# Shaping a minibinder for a HepT-like protein

Our target was a HepT-like domain-containing protein from Halanaerobium. Its binding site was an almost entirely helical surface, mixing hydrophobic side chains with acidic and basic ones.

The target sequence: MTERGILTFIAKIEDELTELDQLKDRIQTVWGKYKINGDEFYLDSVALNLHGLYSGFEKIFLEVAKEIDENIPEGSSWHKELLDQMALKIKNLRPALISKESRDILDEYRAFRHIVRNVYANKYSDKKISILLDNFSNEYSKVKKEIQDFLNFLEEDID

The starting binder, 63 residues long: MESLEEFARRLARSPKFRKYQRELYGEDADFSEEELVRWVLRLLRSADDEDELIRYFREKFLQ

The two are predicted to dock like this:
Amino acid sequence: MTERGILTFIAKIEDELTELDQLKDRIQTVWGKYKINGDEFYLDSVALNLHGLYSGFEKIFLEVAKEIDENIPEGSSWHKELLDQMALKIKNLRPALISKESRDILDEYRAFRHIVRNVYANKYSDKKISILLDNFSNEYSKVKKEIQDFLNFLEEDID
Amino acid sequence: MESLEEFARRLARSPKFRKYQRELYGEDADFSEEELVRWVLRLLRSADDEDELIRYFREKFLQ
Repeated sequence: MTERGILTFIAKIEDELTELDQLKDRIQTVWGKYKINGDEFYLDSVALNLHGLYSGFEKIFLEVAKEIDENIPEGSSWHKELLDQMALKIKNLRPALISKESRDILDEYRAFRHIVRNVYANKYSDKKISILLDNFSNEYSKVKKEIQDFLNFLEEDID
Repeated sequence: MESLEEFARRLARSPKFRKYQRELYGEDADFSEEELVRWVLRLLRSADDEDELIRYFREKFLQ
């Protein structure tokens, strides 16, 4: 990848992180309202935004897999395989994009992505969402920082 | 047949969907059409059953 190609890639990921910040704020706003009044209207919105948040991280992971790794997981388990791939250091290619701790954090959000089926059947639990969001701000900041550190690595590695 | 982007844009223009956004985030929340399109597409890309999610949005905001 050329120097200009790397800078363009970094810009794409930074744009996505900006969108994810907005999703984080939406989640915190609506979860706060749900905790005050218990209205399931807010709970549905939290669930949809959590789905969107994971999709946004996954878009970043797909860009890394496509543009740096040149290996995109395929098959029925590709969501999990993609996430696992981001936690790998790839010798002579790149450091891990995210830590194993962040991979475990994100795996809970990945597993929650079946939200529409749960919403229709009223089968999602505010207990599960409460567990996911217990340390949400810190967990989000950790993952974001790791991605930003990776982008700094790429920028410093430009020859 | 309607593409995902065409569907997302139709949803983003829906008065019911925009009312939903204002109820969640306040009356001064003024998301652009493009912001809402991106949000919808983000959800659709991650769905195991994209047709099920499309049906959910259609029933809730486009009927």

Every structure and binding outcome here was predicted by computer, and none was measured. Each step introduced mutations into the template, meaning the best binder so far.

## Helices 2 and 3 and their neighbours

The first step, Y20→H/R38→K/W39→M, was predicted to weaken binding. Binder Y20 had rested on target F41, R38 had paired with target E19, and W39 had covered target L48 while hydrogen-bonding to target N49. The variant could not be placed reliably; losing the indole may have mattered, but no mutation was isolated.

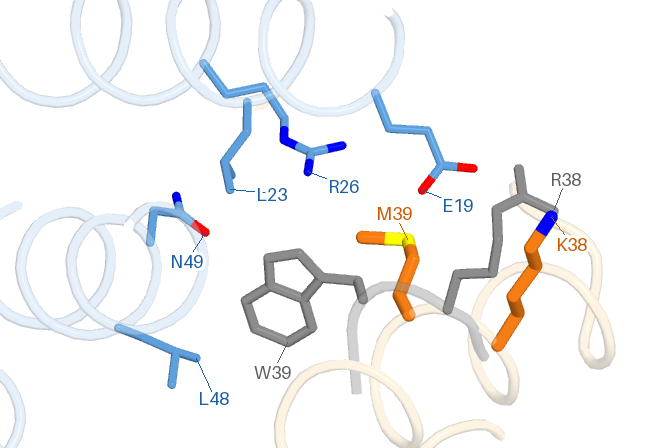
W39→M and R38→K near target E19, L48 and N49, with old side chains gray, new ones orange and target residues blue. Dashes in these pictures mark polar contacts in a single prediction; the text follows the consensus of the predictions, so the two can differ.

With E23→F, predicted affinity decreased. The glutamate had lain against target F41, and although a second aromatic ring might seem a natural partner, no dependable pose emerged to explain the loss.

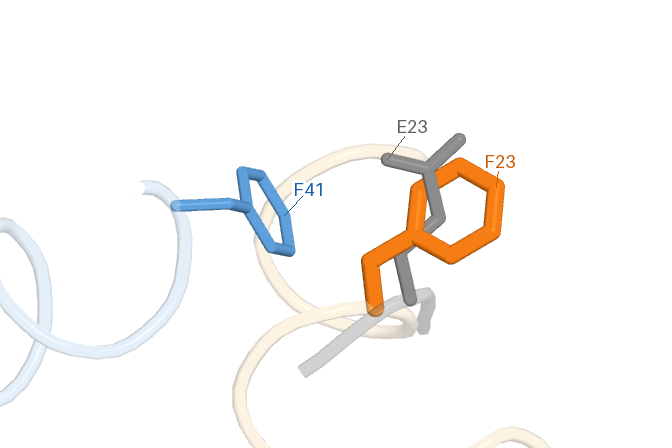
E23→F beside target F41, overlaid on the earlier pose.

R42→N was predicted to be neutral and was not kept. Arginine had formed a salt bridge with target E16 and touched target L23 and G52. Asparagine instead hydrogen-bonded to target S55 and the G52 backbone, while binder R45 reached the backbone of target S55, apparently an even trade.

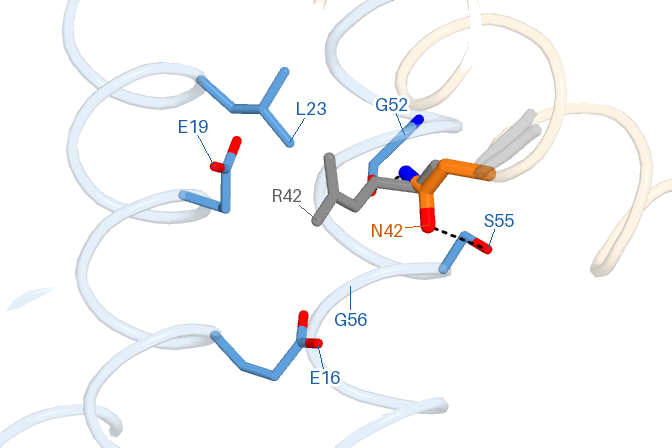
R42→N among target E16, L23, G52 and S55.

For R42→N/L53→M, the predicted effect was negative, with no clear binding geometry. Binder L53 had only grazed target H51 and V116. Since the asparagine alone had been neutral, methionine or the combination was probably responsible.

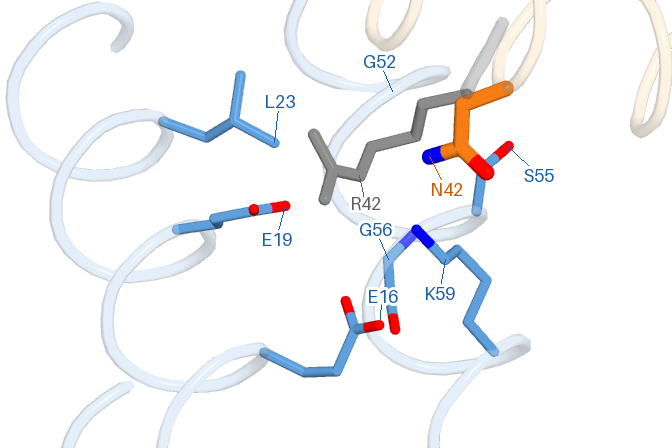
R42→N near target E16, G52, S55 and K59.

L43→Q/D49→H left predicted affinity about the same, so the template stayed. Leucine had packed against target L48 and H51; glutamine kept the first contact and hydrogen-bonded to both residues. Histidine hydrogen-bonded to target R117, which aspartate had merely brushed. Perhaps the cost of burying polar groups cancelled the new bonds.

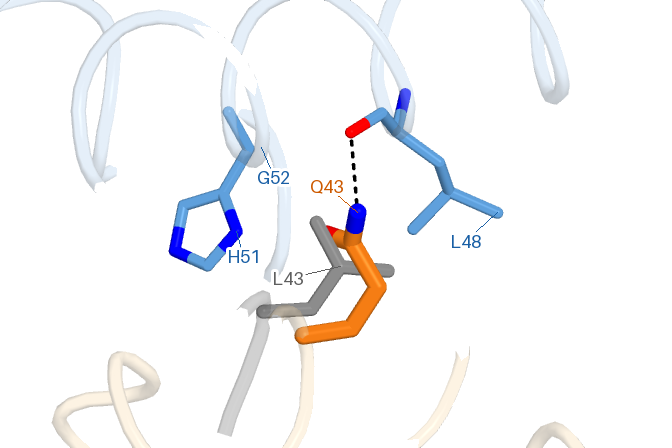
L43→Q beside target L48, H51 and G52.

The modelled interaction got weaker with L24→A/W39→F. Binder L24 had nestled among target V30, F41, Y42 and S45, a patch that alanine would fill poorly. Phenylalanine could not supply tryptophan's hydrogen bond to target N49. Without a trustworthy pose, either loss remained a plausible cause.

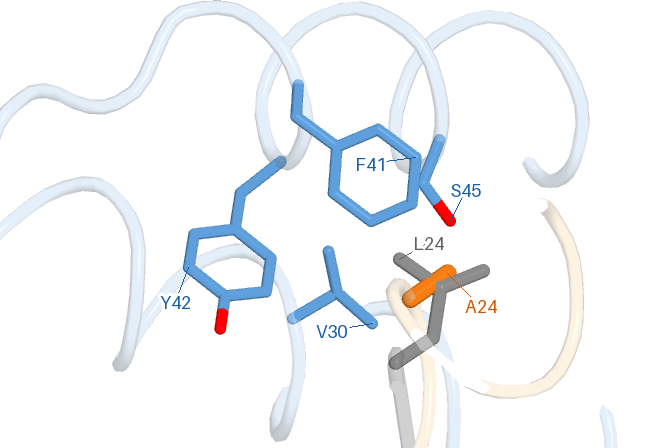
L24→A among target V30, F41, Y42 and S45.

L24→H/L53→Q was predicted to be deleterious. Two leucines became polar, one facing that same patch and one in binder helix 4. The placement was uncertain, but poorer hydrophobic packing was a reasonable guess.

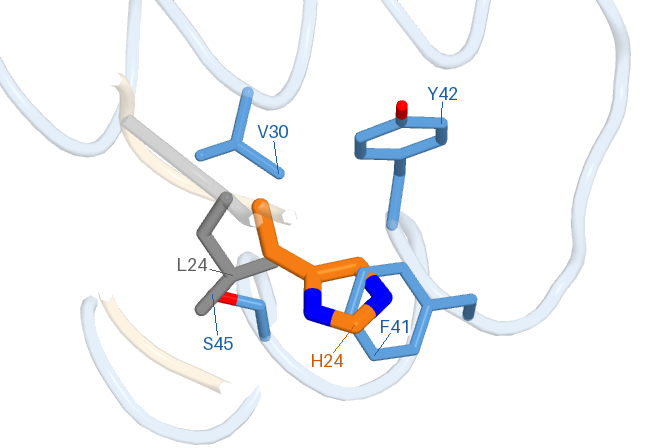
L24→H overlaid on the earlier pose, with target V30, F41, Y42 and S45.

With R42→Y/L43→I, predicted affinity increased greatly, and this became the template. Tyrosine replaced the salt bridge to target E16 with a hydrogen bond and lay against target E16, E19, L23 and G52. Isoleucine retained target L48 but gave up target H51. Elsewhere, binder Q21 and Y25 gained hydrogen bonds to target R26, as did the backbone of binder S46 to target H51. A broad ring with a polar tip plausibly suited this partly acidic, partly greasy surface, although the two mutations shared the credit.

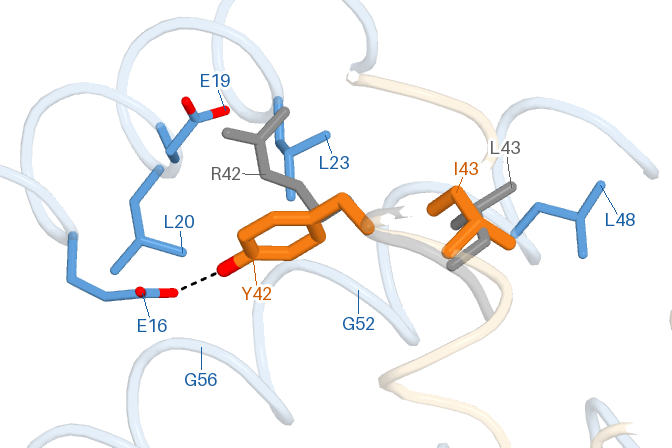
R42→Y/L43→I with target E16, E19, L23, L48 and G52, the old binder overlaid on the new pose.

## Around the target's F41

E23→F/R58→E was predicted to weaken binding sharply, and the pose was unresolved. Binder E23 had touched target F41, whereas binder R58 had no lasting partner on the target, so any effect of its charge reversal was presumably indirect.

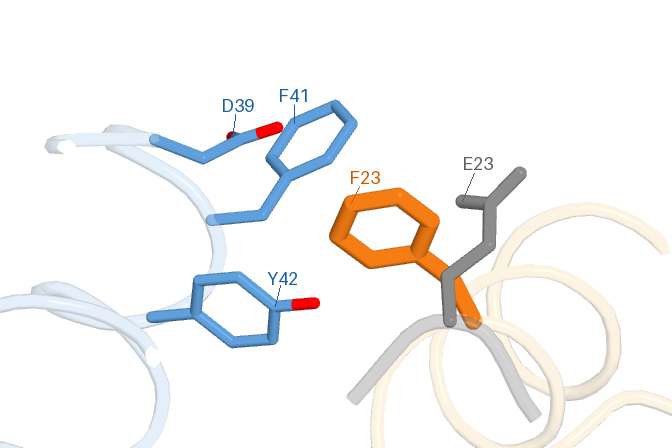
E23→F near target D39, F41 and Y42.

The predicted effect of E23→A/A47→G was strongly negative. Alanine offered target F41 less surface, and glycine may have loosened a binder loop where A47 had just skimmed target H51. No reliable complex was available to check either idea.

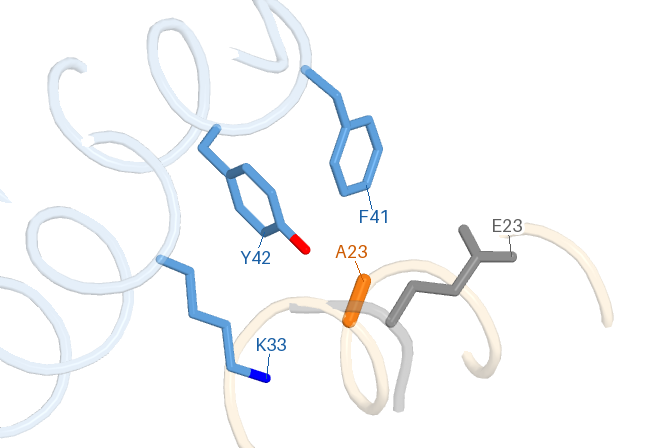
E23→A near target K33, F41 and Y42.

L24→A/Y42→R made the modelled interaction much weaker, leaving no settled pose. It shortened the leucine facing target V30 and removed the ring lying across target E16, E19 and L23, probably undermining two anchors at once.

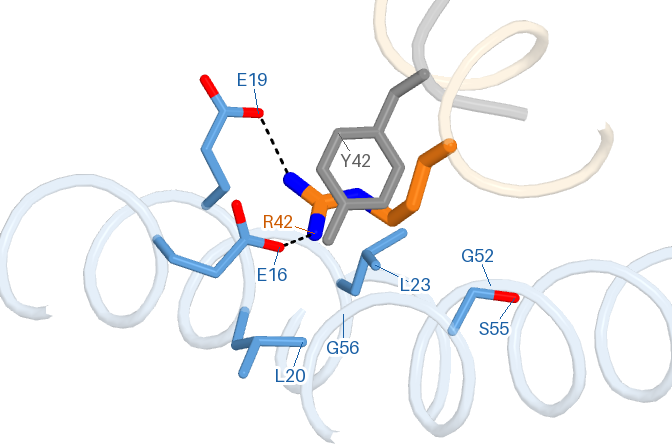
Binder Y42→R among target E16, E19, L23 and G52.

E23→F, tried alone on this template, was predicted to be highly deleterious. Again the variant could not be positioned with confidence, and glutamate's contact with target F41 did not explain why.

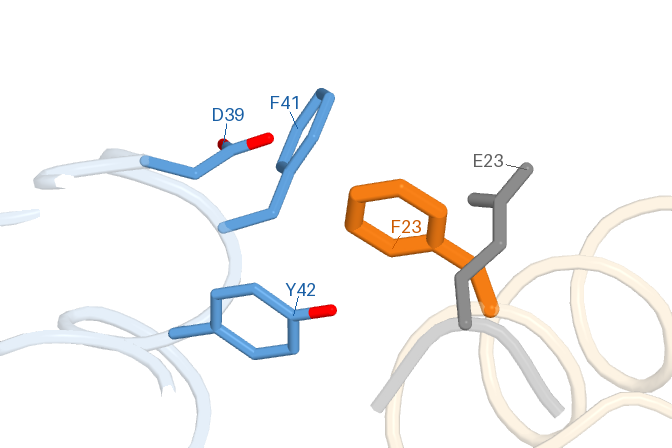
E23→F alongside target D39, F41 and Y42.

## Helix 4, its preceding loop and the wider interface

Predicted affinity fell steeply with L53→D. In this template the leucine had packed against target L48. The new geometry was uncertain, but putting a carboxylate in hydrophobic surroundings was likely costly.

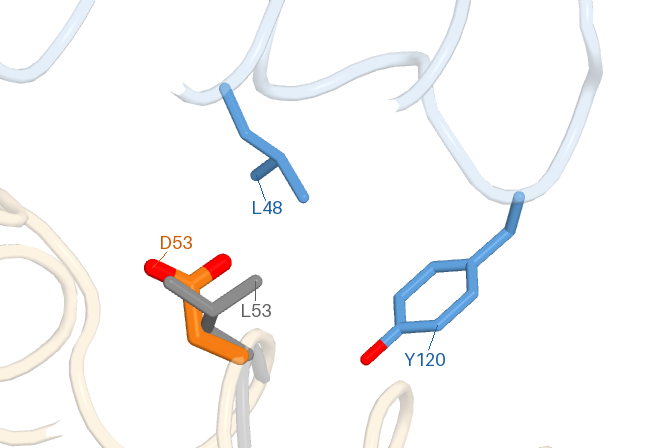
L53→D overlaid on the earlier pose, with target L48 and Y120.

S46→N/K60→E had a large negative predicted effect and gave no credible placement. The backbone of binder S46 had hydrogen-bonded to target H51 and S55, and binder K60 had formed a salt bridge with target D44. Asparagine may have crowded the loop, while glutamate could have turned attraction into repulsion.

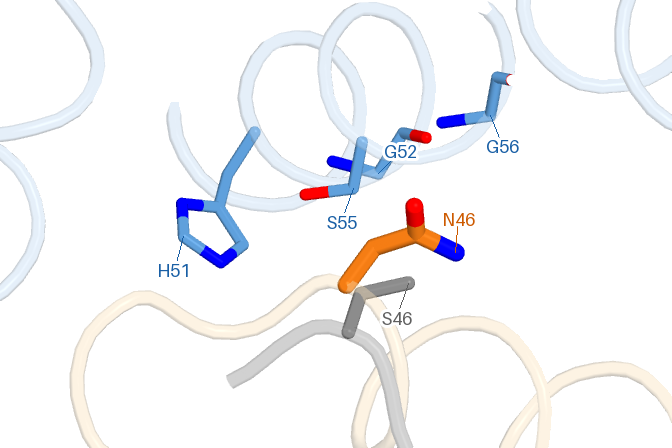
S46→N overlaid on the earlier pose, with target H51, G52, S55 and G56.

E23→F/R38→H/A47→P was predicted to strengthen binding, and all three mutations entered the template. Phenylalanine touched target D39 and Y42 as well as F41. Histidine exchanged the salt bridge to target E19 for a hydrogen bond and packing, while proline made no steady contact but may have stiffened the loop.

Binder Y20 also gained hydrogen bonds to the target backbone at F41 and S45. Against that, the hydrogen bonds to target R26 disappeared, binder L24 left target F41, and binder R45 approached the like-charged target K59. Because phenylalanine alone had been unfavorable, its fit seemed to depend on its companions.

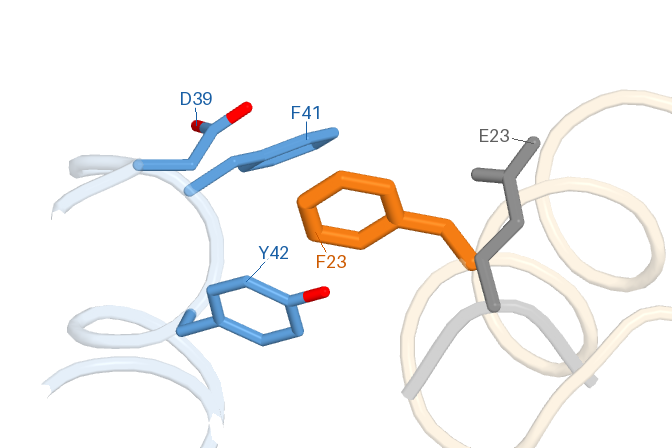
E23→F with target D39, F41 and Y42.

With E52→V, the modelled interaction got much stronger, and the valine was carried forward. Glutamate had formed a salt bridge with target R117; valine leaned on target Y120 instead. In the binder loop, S46 gained a hydrogen bond to target H51, D48 met target H114, and D49 met target V116. This single mutation suggested that a small hydrophobic side chain let the whole loop settle closer.

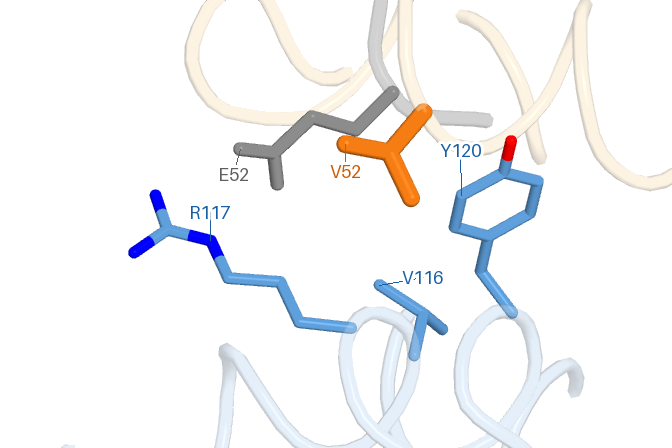
E52→V beside target V116, R117 and Y120.

Y42→F/L53→F was predicted to be severely deleterious. The first mutation removed the hydroxyl available for hydrogen bonding to target E16, and the second added bulk where leucine had met target V116. With the pose undetermined, I could not separate these effects.

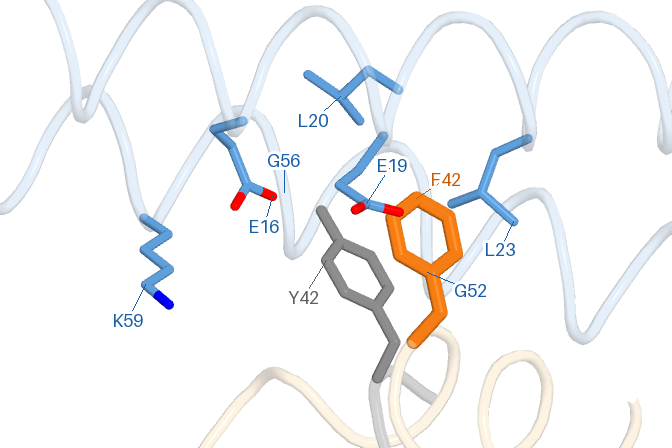
Binder Y42→F among target E16, E19, L20 and L23.

For F23→A/Y25→H/L53→M, predicted affinity decreased greatly, and no firm pose emerged. Binder F23 had covered target D39, F41 and Y42, binder Y25 had lain along target R26, T29 and V30, and binder L53 had touched target V116. Reduced aromatic packing was one likely cause, though methionine may have contributed.

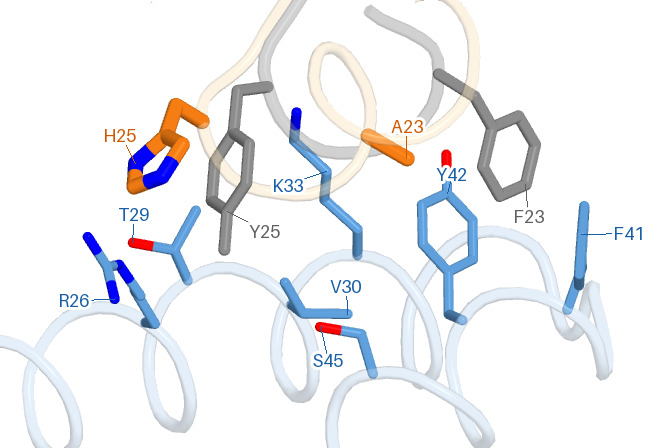
F23→A and Y25→H overlaid on the earlier pose, with target R26, T29, V30, F41 and Y42.

S46→A/D49→E/K60→L was predicted to weaken binding drastically. Serine had hydrogen-bonded to target H51, aspartate had bonded to target H114 and R117, and lysine had rested on target F41. Removing a hydroxyl and lengthening the acid may have disrupted the loop's network, but the complex was too uncertain to tell.

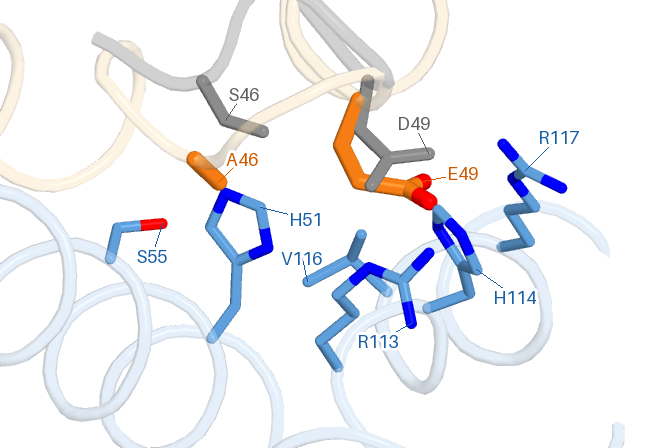
D49→E and S46→A overlaid on the earlier pose, with target H51, H114, V116 and R117.

## The whole interface

The best design carried E23→F/R38→H/R42→Y/L43→I/A47→P/E52→V. Its interface was confidently modelled, and its predicted binding was far stronger than the starting binder's.

Its sequence: MESLEEFARRLARSPKFRKYQRFLYGEDADFSEEELVHWVLYILRSPDDEDVLIRYFREKFLQ

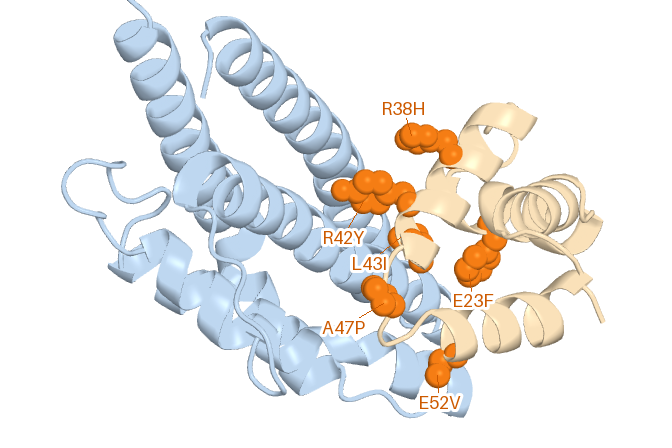
The final complex, with the target pale blue, the binder pale orange and side chains changed from the start as orange spheres.

So what did this target want? On binder helix 2, the predictions favored large hydrophobic or aromatic side chains at 20, 24 and 25, around target V30 and F41. Phenylalanine at 23 was favored only alongside binder H38 and P47. On helix 3, they favored rings that could both pack and hydrogen-bond, W39 to target N49 and Y42 to target E16, with isoleucine at 43 against target L48. Most of these preferences came from combined mutations.

The cleanest evidence lay in binder helix 4: valine over glutamate at 52, facing target Y120, and leucine over aspartate at 53. In the adjoining loop, the predictions favored keeping short polar side chains at 46 and 49 for target H51, H114 and R117. They argued against acids at binder 52 and 53, against trimming the hydrophobic anchors, and against assuming that a salt bridge or an extra hydrogen bond would outweigh close packing.